A VH/VL antibody and a halobacterial output domain protein

What is the target? It is a halobacterial output domain-containing protein from Haloferacales, an order of salt-loving archaea, and the chain shown may be only one domain of it.

Target sequence: MTNSKVRDGRVAAQIQRTHVGGYQTSCGTEKPSTAVVLAVAKIIGTDPLALPQLAGTIDPDALDSIITNGDGDAQVTFGYASCDITVTNDKEIRIITNSE

The binder is an antibody Fv, a VH and a VL domain, and this is the first reference.

Starting design, VH then VL: VH: DVQLQESGPSLVKPSQTLSLTCSVTGDSVTSDDWSWIRKFPGNRLEYMGYVDDDGDTDYNPSLKSRISITRDTSKNQYYLDLNSVTTEDTATYYCANGDFNYWGQGTLVTVSA VL: DIVLTQSPATLSVTPGNSVSLSCRASQSVLKYLHWYQQKSHESPRLLIKFVSRSLSGIPSRFSGSGSGTDFTLSINSVETEDFGMYFCQQNYNNLLTFGGGTKLEIK

Computed backbone of the complex, before any changes:
């Protein structure tokens, strides 16, 4: 399985590299806030505990509420740990790293 | 440094299969996604498809009945086959990696009776 | 398909002047919009990825801006080596599409 094939279930948190250098993953069974932290840690190659606290950037409970309870095409875009993060109401996470 | 080079015929007759090779040096063909893009007369660019690091493919729907992209890991090459060509397939064909930061020089293929 | 519409089709400019090239998407592509330069007899060259991130070696006179559906490539103080074609390209979905191009030519 590659970055072009997203699977649900036991591999739902696999991070797929998109063309031109972006990343895409899903929340799987995690809350959006947790999924963001875990995905960024894996992309950067560091321990999640070594990352800045998400709460220092965006309210994690508000993020979770907007994505989980939002109607229509809700999405939230924010900067975190030198990445641009977009989370959409279908619980997809798109990540663009700011480092080359 | 990664380098890509297209090779193949410059002239193909209508109804035949257009077959091109992209030779990759400086990286393994299994380490990236590898794409084909073409540029028509009049400067229109069209993404054709790719083969990924697992060997799986994704194709532009407009070409899906006629296109095949394959690779040979032992030769470090990947290939384009476009079946049943017409004069509308006349274009400069480029190979490129998945990030589109490495491109071949391009090869002009003319489809003419 | 996501259609990218570039305007103008041709832009005539005297070296030293500044220009802006427009790319509009038929639906939002977020920041998944990239700019290429193609000079005569050369392959496309990726200039800017993700709207505003210049690749290494790209002159600082090139900059990008925008988001969603409206994007701009700006070239401050155009130089003679800048003439050629400019394309935008999106990768918001798996069917990557390019704009029709803007030709930058000497006035």
């Amino acid at each position: 399985m590659t970055n072009s094939k997203v699977r649900d279930g036991r591999v739902a948190a696999q991070i797929q590299r998109t063309h031109v250098g972006g990343y895409q993953t899903s929340c799987g069974t995690e809350k959006p806030s947790t999924a963001v932290v875990l995905a960024v840690a894996k992309i950067i190659g560091t321990d999640p505990l070594a990352l800045p606290q998400l709460a220092g950037t965006i309210d994690p409970d508000a993020l979770d509420s907007i994505i989980t309870n939002g109607d229509g095409d809700a999405q939230v875009t924010f900067g975190y740990a030198s990445c641009d993060i977009t989370v959409t109401n279908d619980k997809e996470i798109r990540i663009i790293t700011n480092s080359e | 440094d990664v380098q890509l080079q297209e090779s193949g015929p410059s002239l193909v007759k209508p109804s035949q299969t257009l077959s091109l090779t992209c030779s990759v040096t400086g990286d393994s063909v299994t380490s990236d996604d590898w794409s084909w893009i073409r540029k028509f007369p009049g400067n229109r660019l069209e993404y054709m498809g790719y083969v990924d690091d697992d060997g799986d493919t994704d194709y532009n729907p407009s070409l899906k009945s006629r296109i095949s992209i394959t690779r040979d890991t032992s030769k470090n090459q990947y290939y384009l086959d476009l079946n049943s060509v017409t004069t509308e397939d006349t274009a400069t064909y480029y190979c490129a990696n998945g990030d589109f930061n490495y491109w071949g020089q391009g090869t002009l293929v003319t489809v003419s009776a | 398909d996501i259609v990218l519409t570039q305007s103008p089709a041709t832009l005539s400019v005297t070296p030293g002047n500044s220009v802006s090239l427009s790319c509009r998407a038929s639906q939002s592509v977020l920041k998944y919009l990239h700019w290429y330069q193609q000079k005569s007899h050369e392959s496309p060259r990726l200039l800017i990825k993700f709207v505003s991130r210049s690749l290494s070696g790209i002159p600082s006179r090139f900059s990008g801006s925008g988001s969603g559906t409206d994007f701009t490539l700006s070239i401050n103080s155009v130089e003679t080596e800048d003439f050629g074609m400019y394309f935008c390209q999106q990768n918001y979905n798996n069917l990557l599409t390019f704009g029709g191009g803007t030709k930058l030519e000497i006035k």

Residues are numbered sequentially along each chain. Every structure and outcome here is computed, by comparing how a prediction model rates each interface; nothing is measured.

Where does the antibody sit? On strands holding the target's R17, G21, D84, T86, R94, I96 and T97, and on loops holding H19, V20, N98 and E100. In the starting model VH reaches R17 and the H19-V20 stretch, while VL covers most of the rest. The site mixes positive charge (R17, R94), negative charge (D84, E100) and greasy patches (V20, I96). Each mutant below is compared with the reference of the moment.

Q: Take VL L30Q/Y32P, two changes in CDR-L1. L30 packs against the target's T86, and Y32 lies against R94 and I96. What follows?

A: The modelled interaction gets weaker, and the reference stays. The model settles on no trustworthy placement for either new residue. Proline lacks tyrosine's aromatic ring, a likely loss beside R94 and I96, but the two changes can't be separated.

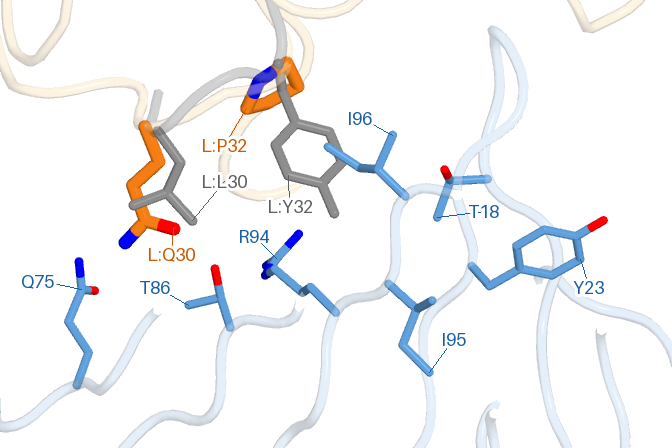
VL L30Q/Y32P laid onto the earlier design's pose, near the target's T86, R94 and I96, with the old side chains in gray, the new ones in orange and the target's residues in blue. Throughout, dashed lines are the polar contacts of just the one model drawn; the description keeps to bonds found in a majority of the models.

Q: Next is VL K49Y, in the framework. K49 forms a salt bridge, a pairing of opposite charges, with the target's E100. Can tyrosine stand in?

A: Predicted binding is reduced, so K49 is kept. Y49 has no reliably modelled contacts. Tyrosine carries no positive charge to pair with E100, which probably explains the drop.

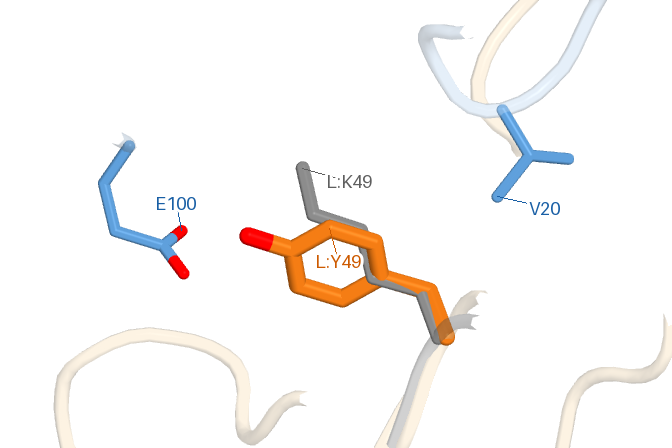
VL K49Y laid onto the earlier design's pose, near the target's V20 and E100.

Q: Now VH G98L/VL L96K, one change in each chain's third CDR. G98 makes backbone hydrogen bonds to the target's H19 and V20, and L96 packs on H19. How does the mutant do?

A: It is expected to hurt binding, and the reference is unchanged. Neither new side chain is placed with confidence. Lysine swaps a greasy contact at H19 for a charged one, a plausible cost, though leucine at 98 may share the blame.

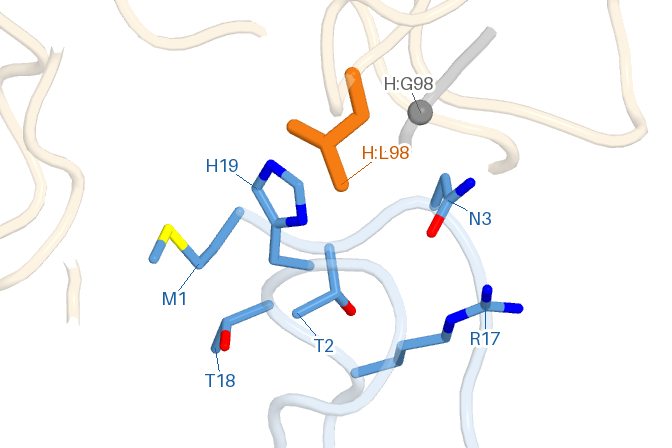
VH G98L, near the target's R17, T18 and H19.

Q: Consider VH D54L/VL L30N. D54, in CDR-H2, has no steady contact with the target; L30 packs on T86. What does the pair do?

A: Computed binding goes down, and both changes are dropped. The model is unsure of both new residues. Asparagine is more polar than leucine and may pack less well on T86, but D54L could also contribute.

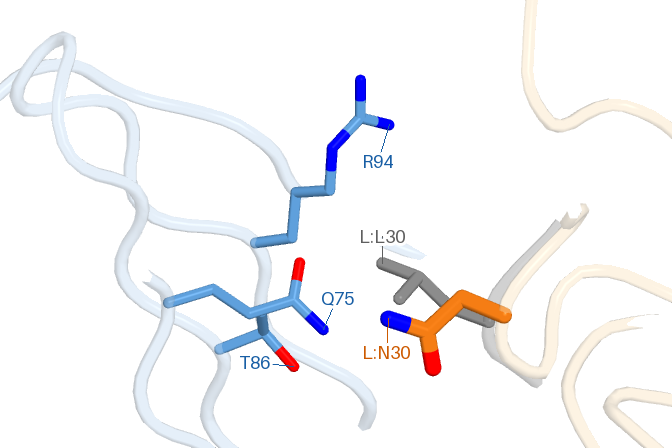
VL L30N laid onto the earlier design's pose, near the target's Q75, T86 and R94.

Q: What about VH D99Y, in CDR-H3? D99 pairs its charge with the target's R17, packs on V20 and uses its side chain to hydrogen-bond the backbone of G21.

A: The mutant falls below the reference, which stands: its modelled interaction is weaker. Y99 finds no dependable position. Tyrosine has no negative charge to offer R17, so a lost salt bridge is the likely reason.

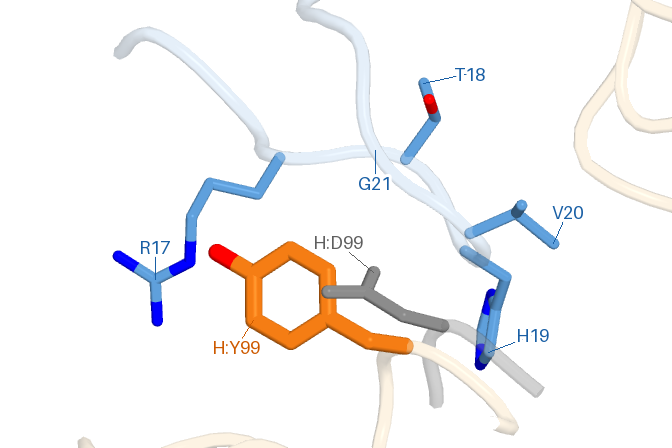
VH D99Y, near the target's R17, T18, H19, V20 and G21.

Q: Try VL F50N/S54N, both in CDR-L2. F50 packs on the target's G21 and I96; S54 touches nothing steadily. Does the added polarity suit the site?

A: It is expected to hurt, and the reference remains as it was. Neither asparagine has a confident placement. Small, polar N50 probably covers I96 poorly compared with phenylalanine, although S54N is changed at the same time.

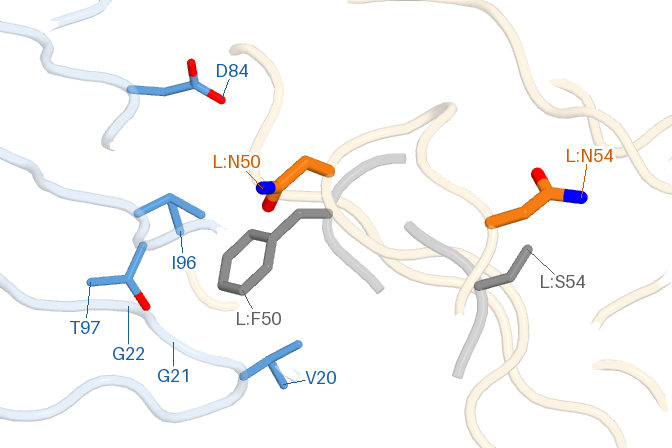
VL F50N/S54N, near the target's V20, G21, G22, D84, I96 and T97.

Q: VH D56E lengthens an acidic side chain in CDR-H2 and keeps its charge. D56 has no steady target contact. Does the extra length matter?

A: Predicted binding is essentially unchanged, so the change is not carried forward. E56 makes no steady contact either, which fits the flat result.

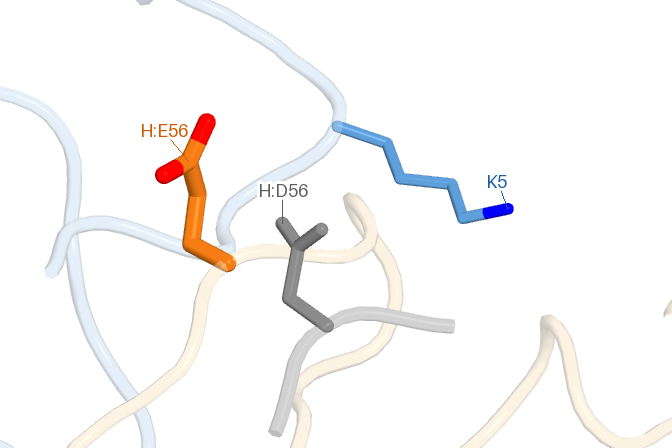
VH D56E, near the target's K5.

Q: VL L96P is a single change in CDR-L3, where L96 packs on the target's H19. Is proline a fair replacement?

A: The modelled interaction gets weaker, and L96 stays. No contact of P96 can be trusted. Proline is smaller and more rigid than leucine, so it may fill the space beside H19 less well.

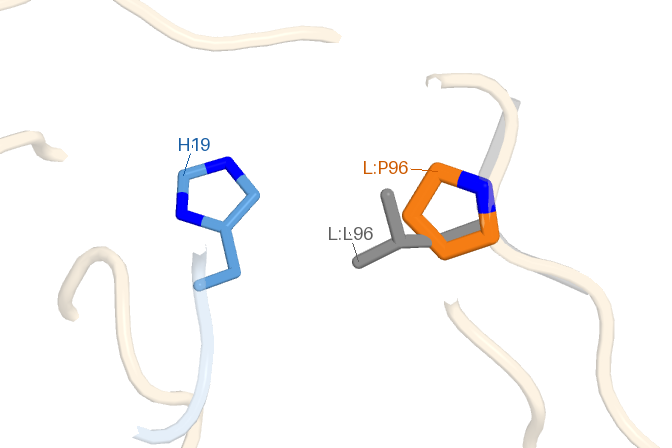
VL L96P laid onto the earlier design's pose, near the target's H19.

Q: VL H34I/R53M changes CDR-L1 and CDR-L2 together. H34 packs on the target's V20. R53 forms a salt bridge with D84, and its side chain also hydrogen-bonds N98 and the backbone of T97. What becomes of binding?

A: Computed binding goes down, leaving the reference in place. Both new residues are poorly defined in the model. Methionine is uncharged and can't pair with D84, a likely part of the loss; the share due to H34I is unknown.

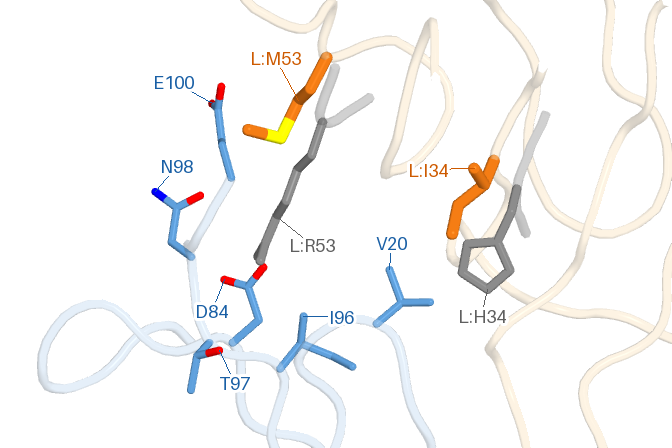
VL H34I/R53M, near the target's V20, D84, I96, T97, N98 and E100.

Q: VL F50L/R53Y keeps position 50 greasy but removes its ring, and puts a ring at 53. F50 packs on the target's G21 and I96; R53 holds D84, T97 and N98 as before. Is this a good trade?

A: Predicted binding is reduced, and neither change is kept. The model gives no firm position for L50 or Y53. Losing the positive charge facing D84 again offers a probable reason, without clearing F50L.

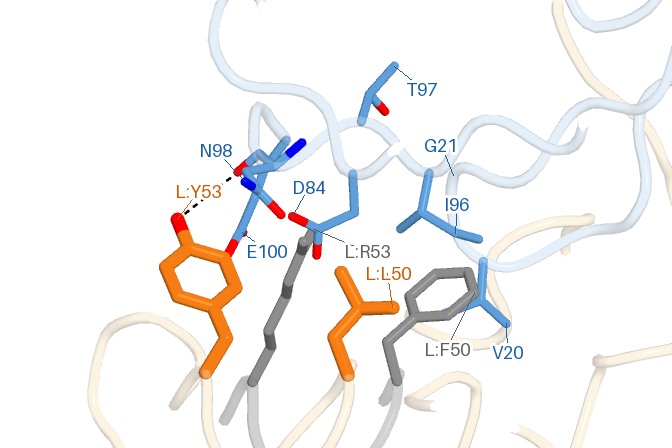
VL F50L/R53Y, near the target's V20, G21, D84, I96, T97, N98 and E100.

Q: VL H34Y tests position 34 alone. H34 packs on the target's V20. Does a larger aromatic residue do better there?

A: It is expected to hurt, so histidine stays. Y34 is not confidently placed. Tyrosine is bulkier than histidine, and crowding near V20 is one possible cause.

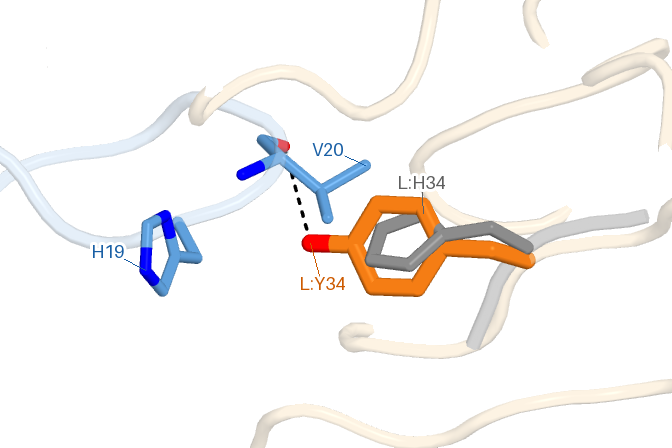
VL H34Y, near the target's H19 and V20.

Q: VH G98F/VL S54N pairs a large aromatic residue in CDR-H3 with a polar one in CDR-L2. G98 offers only backbone hydrogen bonds, to the target's H19 and V20; S54 has no steady contact. What now?

A: The modelled interaction gets much stronger, and this mutant becomes the reference. F98 packs on R17, T18 and H19 and keeps the backbone bond to H19, while the one to V20 is no longer seen. VH F100 now packs on H19 too. N54 still touches nothing steadily. The new aromatic surface is the likelier source of the gain, though the pair is never split.

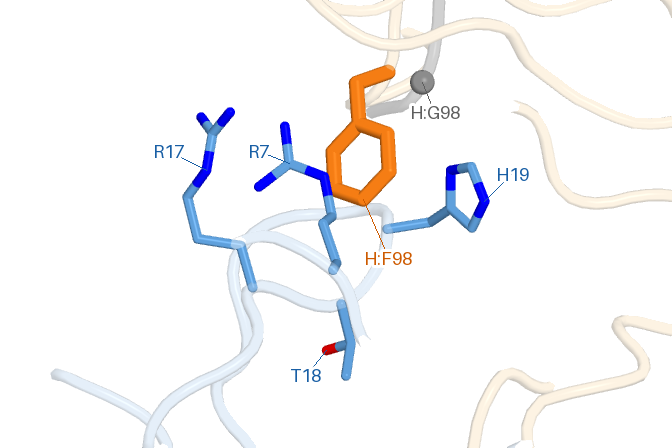
VH G98F, near the target's R7, R17, T18 and H19.

Q: VL Y92W swaps one aromatic residue for a larger one in CDR-L3. Y92 packs on the target's R94 and gives it a backbone hydrogen bond. What does the extra size do?

A: Computed binding goes up, and W92 joins the reference. It keeps both contacts with R94 and adds packing on T88. The pose also shifts: VH Y47 gains a hydrogen bond to H19, and VL N91 a backbone one to R94. Tryptophan's larger surface probably helps.

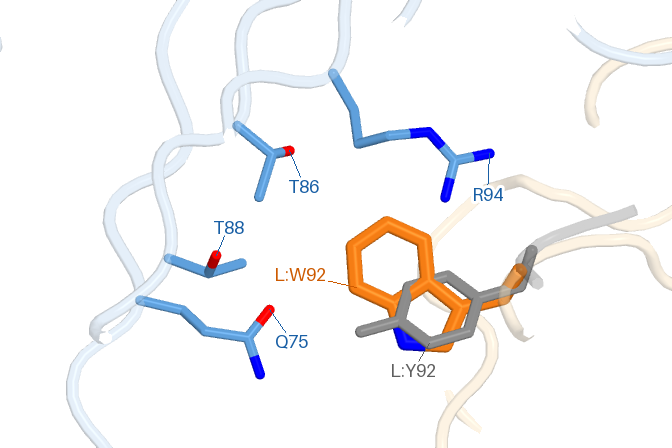
VL Y92W, near the target's Q75, T86, T88 and R94.

Q: VH T57A/VL L95P alters CDR-H2 and CDR-L3 at two positions with no steady target contact. Can such changes matter?

A: Predicted binding is improved, and both changes are carried forward. Yet A57 and P95 touch nothing steadily either. The contacts don't explain the gain, nor show which change brings it.

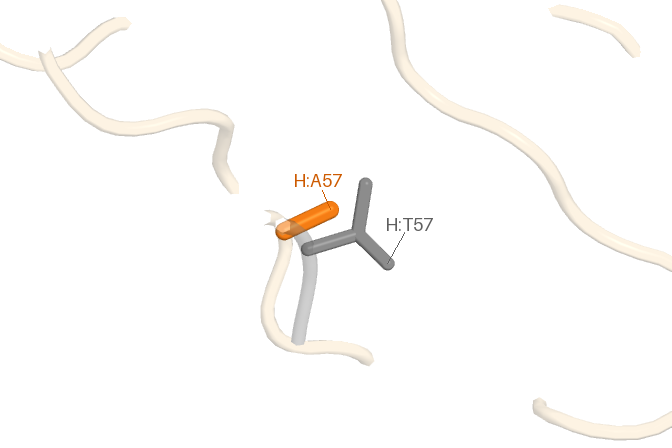
VH T57A, with no target residue close enough to be drawn.

Q: VH D53T/VL R53P changes position 53 in both chains. VH D53 has no steady contact; VL R53 still holds the target's D84, T97 and N98. What happens?

A: The modelled interaction gets weaker, and the reference stands. Neither T53 nor P53 makes a steady contact. Proline has no charge for D84, so losing arginine's bonds is the likely cause, with D53T not ruled out.

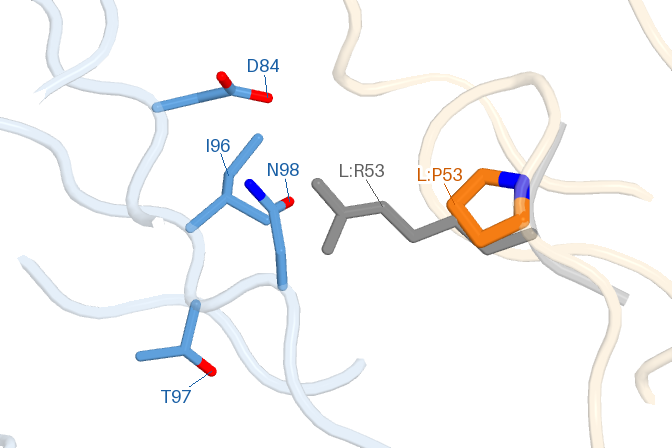
VL R53P, near the target's D84, I96, T97 and N98.

Q: VL L96F returns to the residue packed on the target's H19, this time with a larger, aromatic side chain. Is there room?

A: Apparently not: computed binding drops sharply, and L96 is retained. F96 has no credible placement. Phenylalanine's bulk may be too much here.

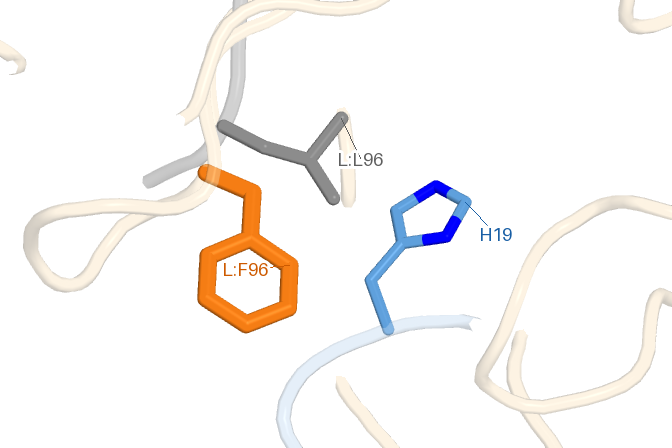
VL L96F, near the target's H19.

Q: VH D53F puts a large greasy residue in CDR-H2, where D53 has no steady target contact. Does it find a partner?

A: It doesn't, and predicted binding stays about level. F53 gains no steady contact, so the reference keeps D53.

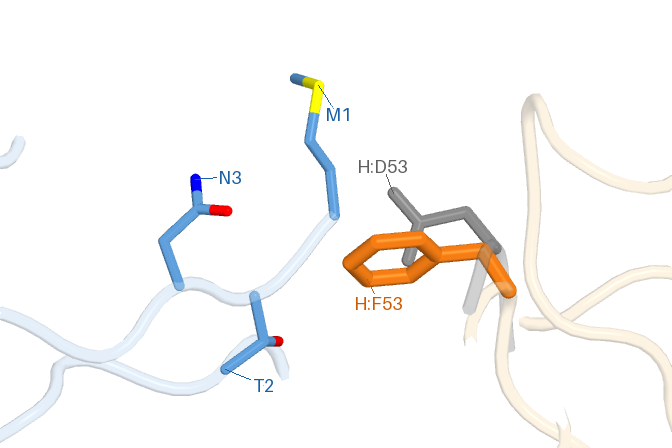
VH D53F, near the target's M1, T2 and N3.

Q: VH D54Q/VL N91Q changes CDR-H2 and CDR-L3. D54 has no steady contact. N91 bonds the backbone of the target's H19 through its side chain, and R94 through its own backbone. Will glutamine serve?

A: It is expected to hurt badly, and neither change is kept. Both glutamines are uncertain in the model. Glutamine is longer than asparagine, which may upset the fit at position 91, but D54Q is changed as well.

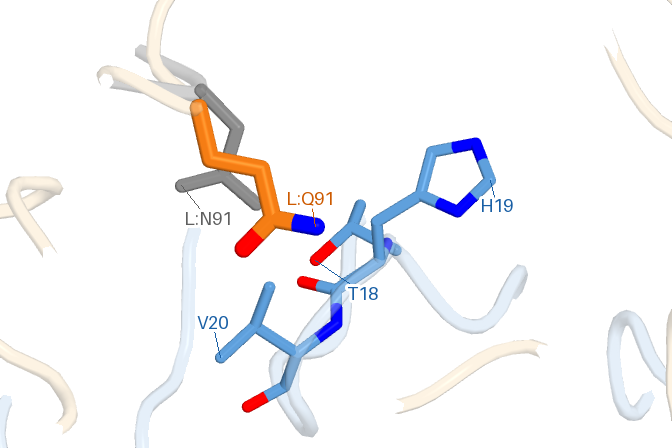
VL N91Q laid onto the earlier design's pose, near the target's T18, H19 and V20.

The overall best is therefore the reference that carries VH T57A/G98F and VL S54N/Y92W/L95P.

Final design, VH then VL: VH: DVQLQESGPSLVKPSQTLSLTCSVTGDSVTSDDWSWIRKFPGNRLEYMGYVDDDGDADYNPSLKSRISITRDTSKNQYYLDLNSVTTEDTATYYCANFDFNYWGQGTLVTVSA VL: DIVLTQSPATLSVTPGNSVSLSCRASQSVLKYLHWYQQKSHESPRLLIKFVSRNLSGIPSRFSGSGSGTDFTLSINSVETEDFGMYFCQQNWNNPLTFGGGTKLEIK

Its modelled interaction is far stronger than the starting design's. Besides the contacts already met, VH D32 pairs with the target's R17 and VL K31 with D84.

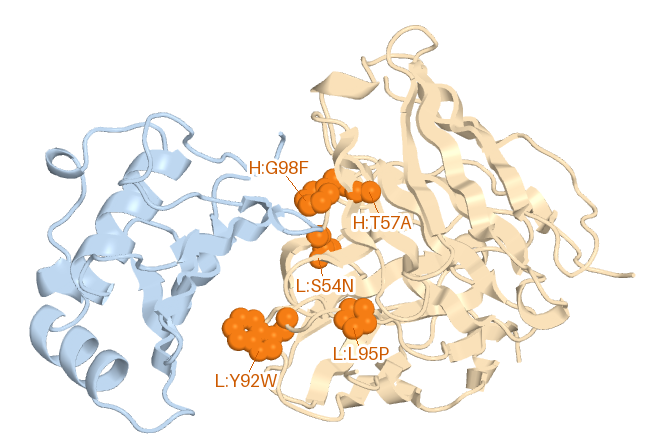
The whole final complex, with the target in pale blue, the binder in pale orange and the side chains that differ from the start as orange spheres.

What does this target want from a binder? The predictions favor matching its charges: an acid at VH 99 for R17, and positive residues at VL 49 and 53 for E100 and D84. All three uncharged replacements at VL 53 do worse, though always alongside another change. Aromatic residues are favored at VH 98, near R17 and H19, and at VL 92, where tryptophan outdoes tyrosine against R94; the case for VH 98 rests on a paired change. VL 50 also seems to prefer phenylalanine, again from pairs only. Leucine is best kept at VL 96, where lysine, proline and phenylalanine all lose, and histidine at VL 34. VL 30, 32 and 91 look better left alone, with less certainty. VH 53 and 56 appear tolerant but offer little to gain. Above all, avoid trading away a charge that already has a partner, or adding bulk where a side chain already fits.